The starting design was a nanobody (VHH) set against an oxidoreductase from Actinomycetes, which it contacted mainly through its CDR2 and CDR3 loops.

Target sequence: MSVDPRRLRTCLGHFATGVTVVTCDAGGVPHGATVNAFTAVSLDPALVLVSLHRDSKAARHLGGRPFTVNVLHEAQHDLALHFAGRAPTPATPHWESSAPGLAPRLAGSLATLACSPWAEYDGGDHVLFLGRVEEFAHRADADPLVFHQGGFRALA

Starting nanobody: QVQLVESGGGSVQAGGSLRLSCAASGYTYSIQAMAWFRQAPGKGDERVAVIDRDDGYTNYADSVKGRFTISQDNAKNTVYLQMNSLKPEDTALYYCASFPDFNGPWGYPNWGQGTQVTVSS

The two are predicted to dock like this:
């Protein structure tokens, strides 16, 4: 154990990302978690990946279940804070239904990717969740919320 | 900011028990989980136990399962580590951490200073 995880996170923070909220339905109750560990994987089949800590609520709820990736736009900073457990005051998310059997989505997102479960892989202290994209939507009238070096940014 | 203060460390003979406390202050509403870590001399950090603030989910390192119990008193913003059947290999600096979220862009924990536990044969 020679790698300091705090210094590693600082180093990794140089890689600017978008910001997502991964959402699911657990027993009829919608849940979400703010995630920047998201990537596109494949177009055929249409696959995406999120990396979630094994001990997180999100990972506990996602096991073998549908999930939706909600890509946030620049005006959704407070929603990102809410689902990261960092909001100064509670937010009220605006939930929307996806097709039957798919996870709910967040209204106003820059993009949504409603996924069926594809595979799970060991990622050390994380689990890699692959989802097959069954439905998607996007909008062209906003710029993404960006995360870089521990802070939210807009595109310059 | 979240500030964390540990207490309850000390010296004990093998087979004994200790109870550690970690009190949180500041932006405590931002905490989603609390954990105990330990660092033995010349070794890296080991996460010993974690507890989710809202639903009470717990997870333990295999090395301590059945001997250690994490618990919380959310009214006092405090977590505890009950350590039973202590062994010399449990000797370490024990420190707590708080997490706003494990998966978010701020998956970086806040850390306490630590409290020393020494277990003699």
């Amino acid at each position: 154990m020679s790698v300091d995880p705090r210094r590693l996170r600082t180093c990794l923070g140089h890689f600017a990302t978008g910001v997502t909220v991964v959402t699911c339905d657990a027993g009829g109750v919608p849940h979400g978690a703010t995630v920047n560990a998201f990537t596109a994987v494949s177009l055929d089949p249409a696959l995406v990946l999120v990396s979630l800590h094994r001990d997180s609520k999100a990972a506990r709820h996602l096991g073998g279940r549908p999930f939706t990736v909600n890509v946030l736009h620049e005006a959704q900073h407070d929603l990102a804070l809410h689902f990261a457990g960092r909001a100064p005051t509670p937010a009220t998310p605006h939930w929307e239904s996806s097709a039957p059997g798919l996870a709910p989505r967040l209204a106003g997102s820059l993009a949504t990717l409603a996924c069926s479960p594809w595979a799970e892989y060991d990622g050390g202290d994380h689990v890699l969740f692959l989802g097959r994209v069954e439905e998607f939507a996007h909008r062209a009238d906003a710029d993404p919320l960006v995360f870089h070096q521990g802070g939210f940014r807009a595109l310059a | 900011q979240v500030q964390l203060v540990e207490s309850g460390g000390g010296s004990v003979q093998a087979g004994g028990s200790l109870r550690l406390s970690c009190a949180a202050s500041g932006y405590t509403y931002s905490i989603q989980a609390m954990a105990w870590f330990r660092q033995a001399p010349g070794k890296g950090d080991e996460r010993v136990a974690v507890i989710d603030r809202d639903d009470g989910y717990t997870n333990y390192a295999d090395s301590v399962k059945g001997r250690f119990t994490i618990s919380q008193d959310n009214a006092k913003n405090t977590v505890y580590l009950q350590m039973n059947s202590l062994k010399p290999e449990d000797t370490a600096l024990y420190y707590c951490a708080s997490f706003p979220d494990f998966n978010g862009p701020w998956g970086y924990p806040n850390w306490g200073q630590g409290t020393q536990v020494t277990v003699s044969s």

All structures and binding changes described here were computed, and none was checked by experiment. Residues are numbered sequentially along each chain, not by an antibody scheme.

In CDR2, the binder's D52, D54 and D55 formed salt bridges with a basic patch made of K57 and R60 on a target helix. The target has its own D55, which paired with the binder's framework R47 and lay against its V50 and Y57. In CDR3, F102 and N103 sat by the target's H53 and S56, while P105 and W106 reached its F147. CDR1 rested Y29 on the target's loop at A87 and P88. Each variant was compared with its parent, the best design up to that point.

The first variant combined Y29->S in CDR1 with N103->D in CDR3, and predicted affinity fell. Y29 had covered the target's A87 and P88, while N103 had touched its L52 and hydrogen-bonded to S56 and the H53 backbone. Aspartate lacks asparagine's hydrogen bond donor, which may have mattered, but the variant could not be placed reliably on the target.

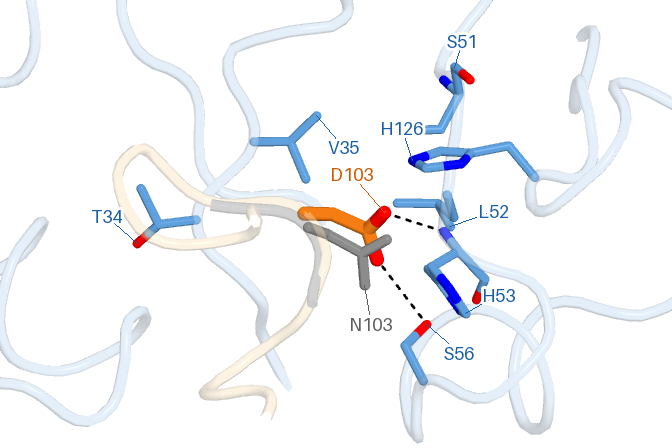
Binder mutation N103->D near target L52, H53 and S56, with the old side chain in gray, the new one in orange and target residues in blue. In every panel, a dashed line is a polar contact in that particular model; some don't hold up in repeat predictions, and the text doesn't count them.

Pairing N103->G with P105->E in CDR3 gave a large predicted loss. This removed N103's hydrogen-bonding side chain and put a charge where proline had rested against the target's N36 and F147. Both mutations could also loosen the loop, though there was no dependable model of the complex to show it.

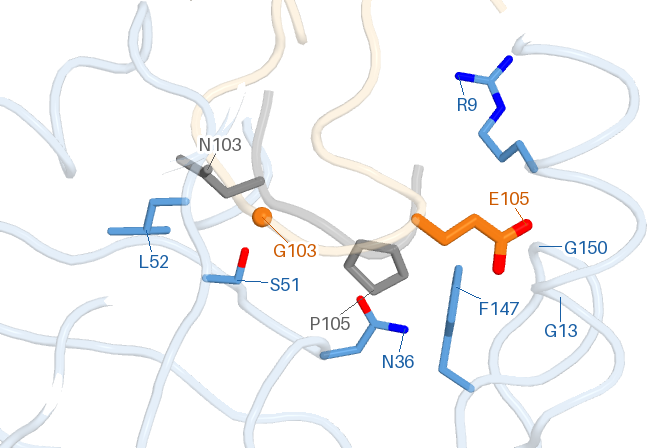
Binder mutations N103->G and P105->E, with target N36, L52 and F147.

In CDR2, D54->A with Y57->S was computed to be strongly unfavorable. D54 had formed a salt bridge with the target's K57, and Y57 had lain against its D55 and R60. The small replacements probably could do neither job, although their positions remained uncertain.

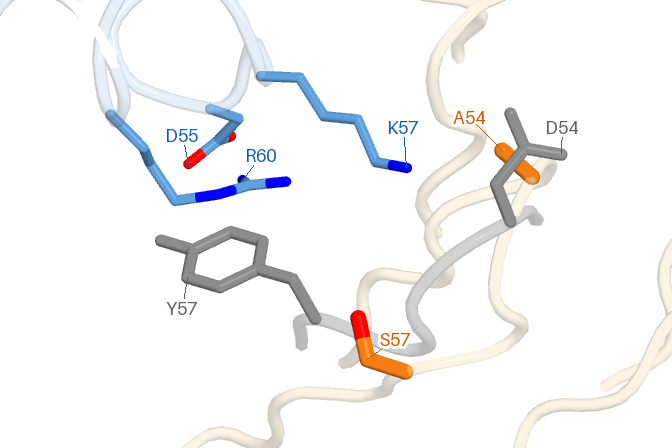
Binder mutations Y57->S and D54->A beside target D55, K57 and R60.

Y29->S returned alongside D54->G, and the pair underperformed badly in silico. The binder gave up both the ring that met the target's A87 and P88 and an acid that met its K57. No trustworthy arrangement emerged, and the loss could not be divided between the two mutations.

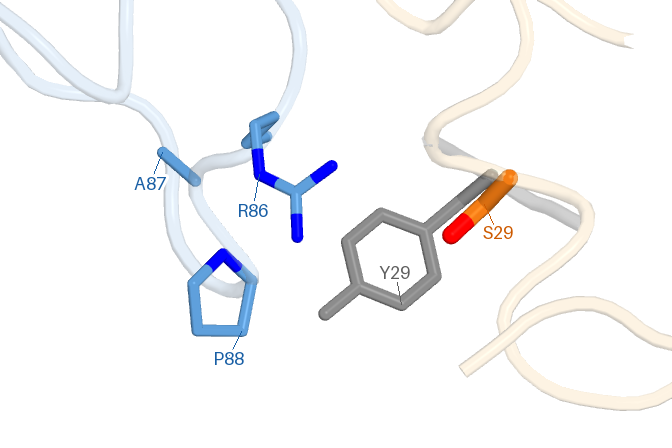
Binder mutation Y29->S next to target R86, A87 and P88.

A33->L in CDR1 with F99->M in CDR3 produced a predicted gain. Neither original residue had kept consistent contact with the target, whereas L33 reached the target's D55 and M99 settled against its H53. The nanobody also shifted: its D55 gained a salt bridge to the target's K57, its S30 made a backbone hydrogen bond to G85, and its F102 left the target's H53, D55 and S56. A longer side chain at 33 and a more flexible one at 99 may together have allowed a closer fit. This variant became the parent.

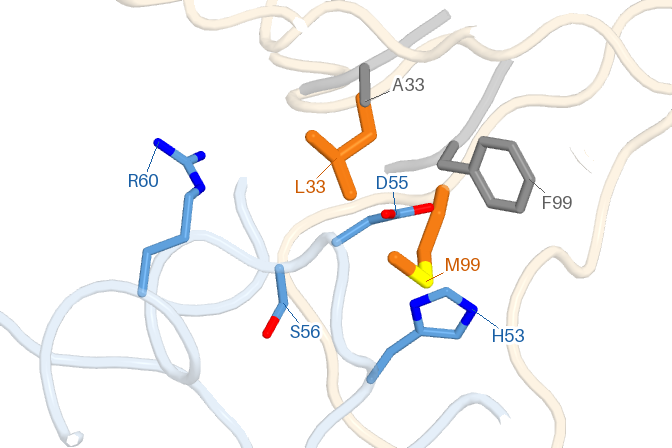
Binder mutations A33->L and F99->M, with target H53, D55 and S56.

With P109->E in CDR3, predicted affinity rose. Proline had touched the target's R9 and hydrogen-bonded to it through the backbone. Glutamate stayed against R9 and formed salt bridges with both R9 and the target's R86. Matching these arginines with a negative charge apparently outweighed losses elsewhere, including the binder's S30 backbone bond. E109 was carried forward.

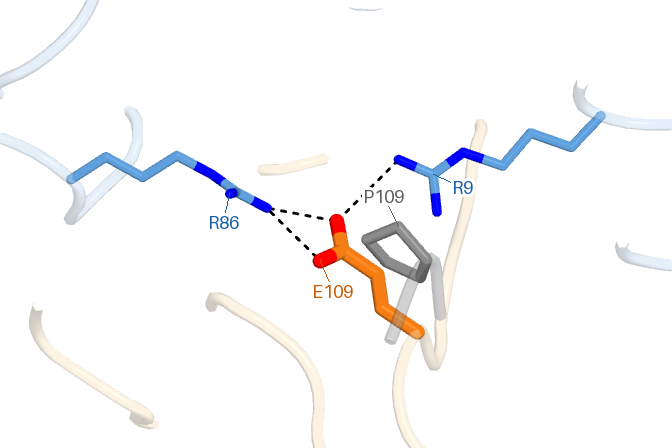
Binder mutation P109->E with target R9 and R86.

M99->T, made alone, was expected to hurt. Methionine had leaned on the target's H53, while the shorter, branched threonine made no lasting contact, suggesting that reach mattered here. The parent kept M99.

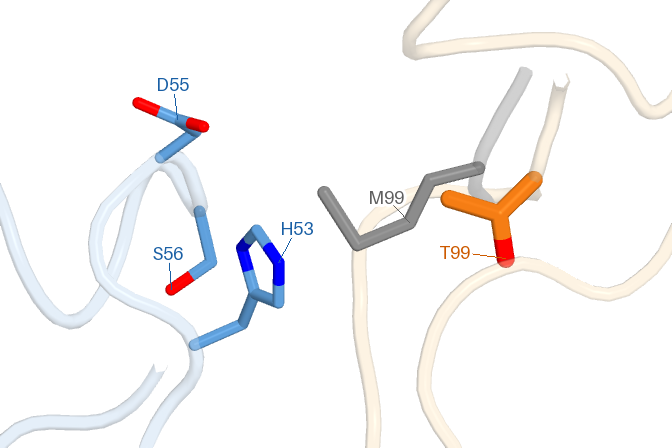
Binder mutation M99->T near target H53, D55 and S56.

The combination of S30->G in CDR1 and G107->D in CDR3 was computed to be unfavorable. Position 30 only grazed the target before and after. D107 turned a faint contact with the target's H53 into a hydrogen bond, but it sat close to the target's D125, and the binder's Y108 lost its contact with H53. Repulsion between the acids may have cost more than the new bond returned.

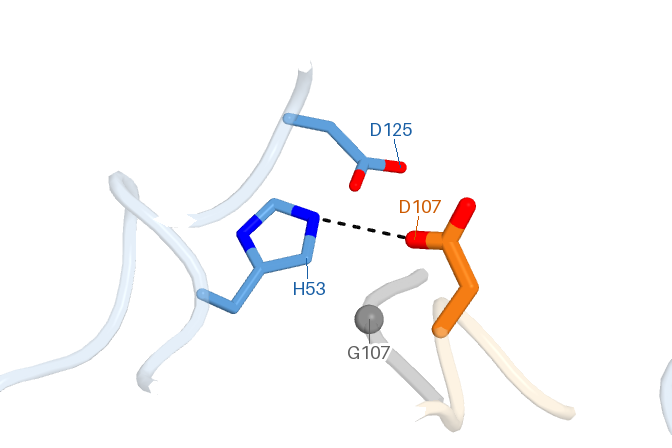
Binder mutation G107->D with target H53 and D125.

S30->K together with D54->W lowered predicted affinity. Lysine reached the target's R86, where serine had only brushed G85, but tryptophan found no stable contact to replace D54's salt bridge with the target's K57. The binder's D52 and D55 lost their bridges to K57 too, making CDR2 the likelier source of the loss.

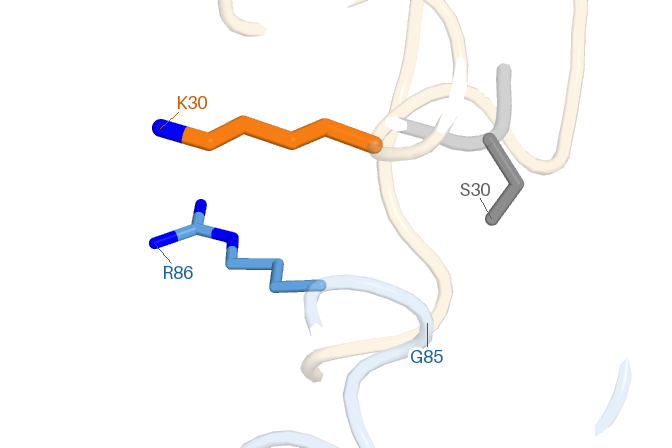
Binder mutation S30->K beside target G85 and R86.

The CDR3 mutation P100->G outperformed the parent in silico. Proline had rested on the target's R86, and glycine made no steady contact of its own. Nearby, however, the binder's F102 traded the target's A84 for R86 and F152, and its N103 gained a hydrogen bond to the target's T34 backbone. Glycine's flexibility plausibly let the loop seat better, even as the binder's Y29 left A87 and P88. G100 joined the parent.

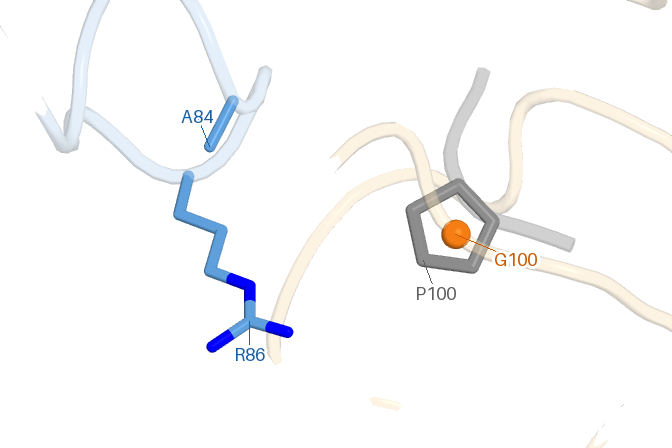
Binder mutation P100->G near target A84 and R86.

The reversion E109->P brought a steep fall in predicted affinity. Glutamate's salt bridge with the target's R9 gave way to a glancing contact, and the binder's W106 lost its backbone hydrogen bond to the target's H126. Tested in both directions, position 109 appeared to favor an acid facing R9.

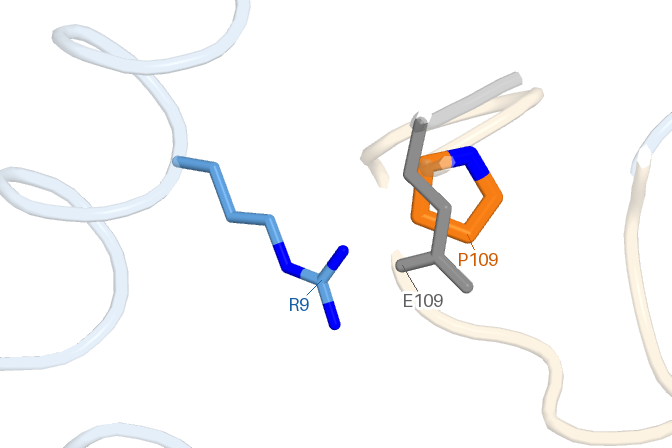
Binder mutation E109->P with target R9.

Q32->S in CDR1 left predicted affinity essentially unchanged. Glutamine had only skimmed the target's K57 and G85, and serine still skimmed K57. A few neighboring contacts rearranged, but this side chain seemed to contribute little, and the parent retained Q32.

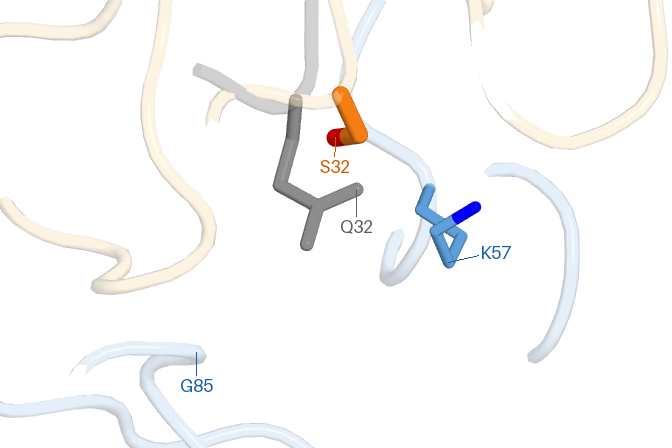
Binder mutation Q32->S near target K57 and G85.

Changing CDR3 with F102->L and G104->S led to a predicted loss. The phenylalanine had nestled among the target's T34, V35, N36, R86, F147 and F152, whereas leucine made only light contacts. S104 hydrogen-bonded to the target's S51 backbone in place of glycine's backbone bond to H126, and the binder's N103 lost hydrogen bonds to T34 and N36. Either a poorly filled pocket or a displaced loop could explain the result.

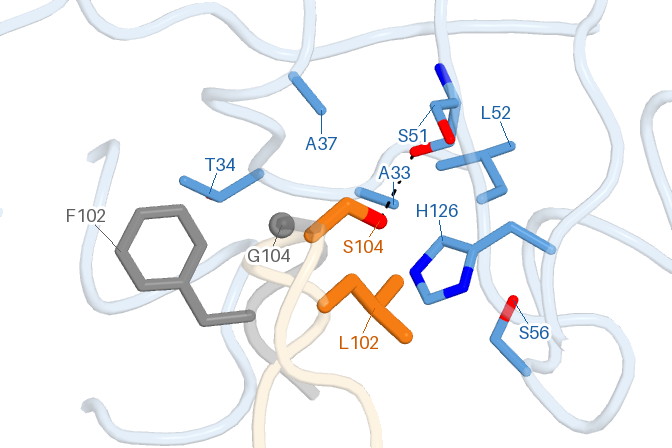
Binder mutations F102->L and G104->S, with target T34, S51 and H126.

On its own, D54->V underperformed in silico. Valine could not replace the salt bridge to the target's K57, and the binder's D52 and D55 also let go of that lysine. Every variant that replaced D54 had fared worse, and this one isolated the effect, suggesting that D54 helped hold K57 within the acidic cluster.

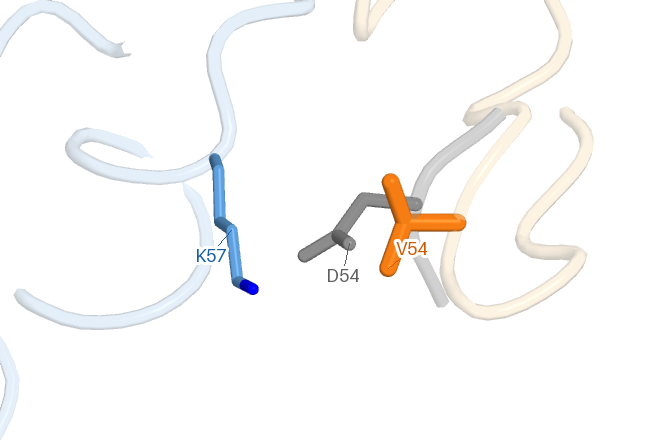
Binder mutation D54->V beside target K57.

Y29->S with F102->I was expected to hurt binding. Y29 had by now been lying against the target's R86, while serine scarcely reached G85. Isoleucine contacted the target's A84, R86 and F152 but missed T34, V35, N36 and F147. Like leucine, it seemed a poor substitute for a broad aromatic ring, though neither was tested alone.

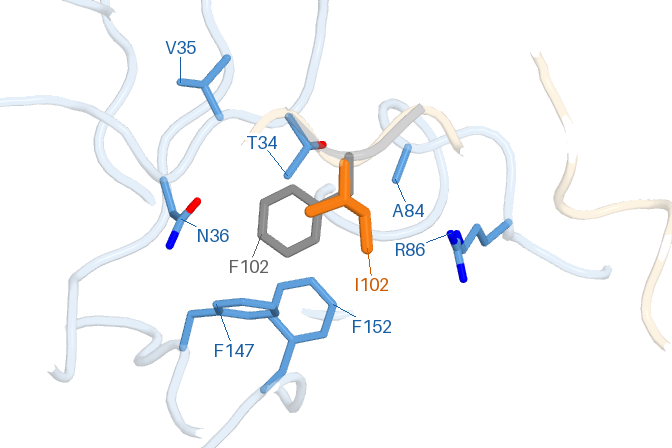
Binder mutation F102->I among target T34, V35, N36, R86, F147 and F152.

Predicted affinity dropped with W106->R in CDR3. Tryptophan had lain against the target's R9 and F147, with a backbone hydrogen bond to H126. Arginine kept only the R9 contact and brought a positive charge near the target's R86, so lost packing and repulsion probably both contributed.

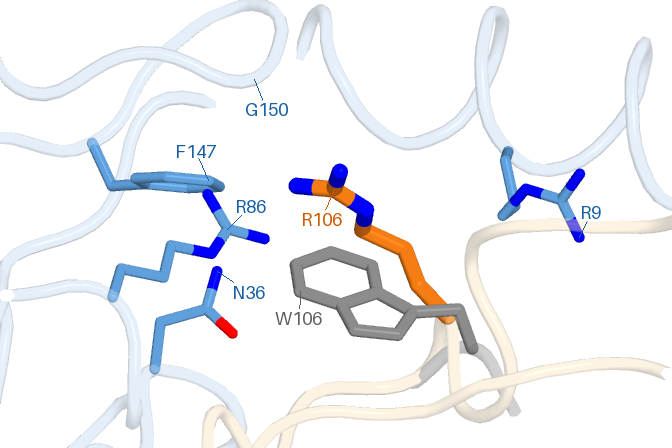
Binder mutation W106->R with target R9, R86 and F147.

L33->N in CDR1 plus D52->Q in CDR2 came out as a predicted loss. L33 had pressed against the target's D55, and D52 had bridged its K57 and R60. Both new amides hydrogen-bonded to the target's D55 backbone, and Q52 also touched K57 and hydrogen-bonded to R60. These neutral contacts apparently did not make up for the packing and charge pairing they replaced.

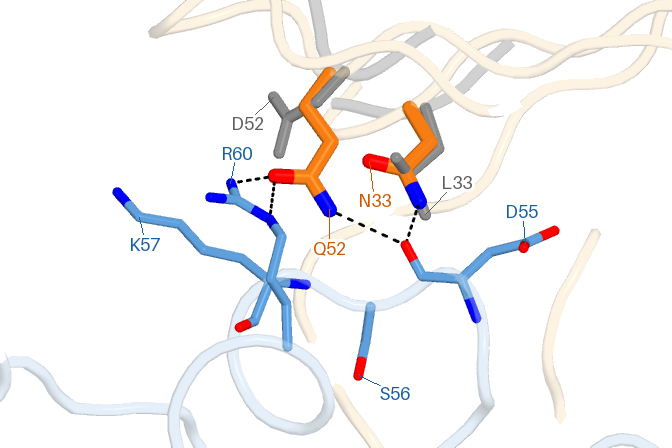
Binder mutations D52->Q and L33->N near target D55, K57 and R60.

The binder's D55->N, in CDR2, was computed to be highly unfavorable. Aspartate had formed salt bridges with the target's K57 and R60, while asparagine made only marginal contact with R60. The two side chains are nearly the same size, which points to charge as the important feature.

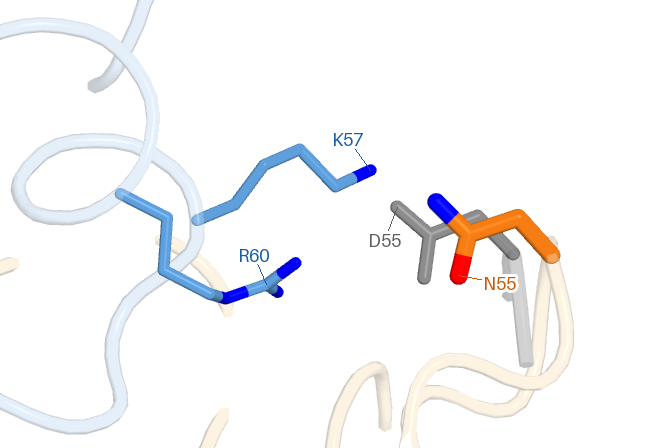
Binder mutation D55->N beside target K57 and R60.

The best design overall carried A33->L, F99->M, P100->G and P109->E. It far outperformed the starting nanobody in silico, and its interface was modelled with confidence.

Final nanobody: QVQLVESGGGSVQAGGSLRLSCAASGYTYSIQLMAWFRQAPGKGDERVAVIDRDDGYTNYADSVKGRFTISQDNAKNTVYLQMNSLKPEDTALYYCASMGDFNGPWGYENWGQGTQVTVSS

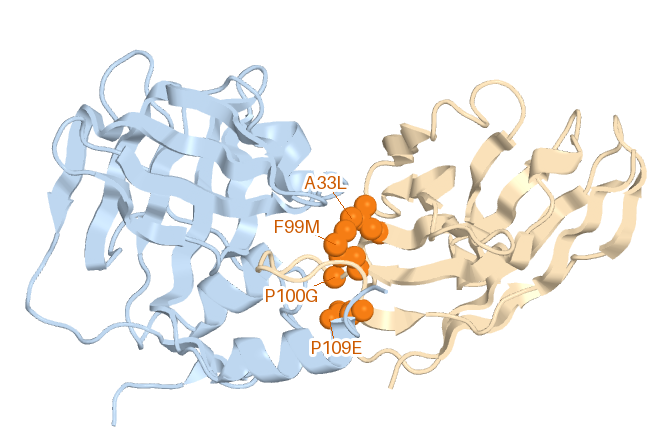
The final complex, with the target in pale blue, the binder in pale orange and the side chains that differ from the start as orange spheres.

For this target, the predictions favor acids facing its basic residues: binder D52, D54 and D55 against K57 and R60, and binder E109 against R9. They favor aromatic side chains in CDR3, with F102 in the pocket lined by the target's T34 to N36, R86, F147 and F152, and W106 against its R9 and F147. Glycine at binder position 100 appears to help that loop settle, with N103 hydrogen-bonding to the target's backbone. Nonpolar side chains with enough reach, L33 and M99, suit the surface at the target's D55 and H53, while binder position 32 tolerated a smaller residue.

The predictions argue against neutralizing the CDR2 acids or E109, shortening M99, or replacing the aromatics at 102 and 106. They also caution against like charges, such as a binder arginine near the target's R86 or an aspartate near its D125, even when a new hydrogen bond comes with the change.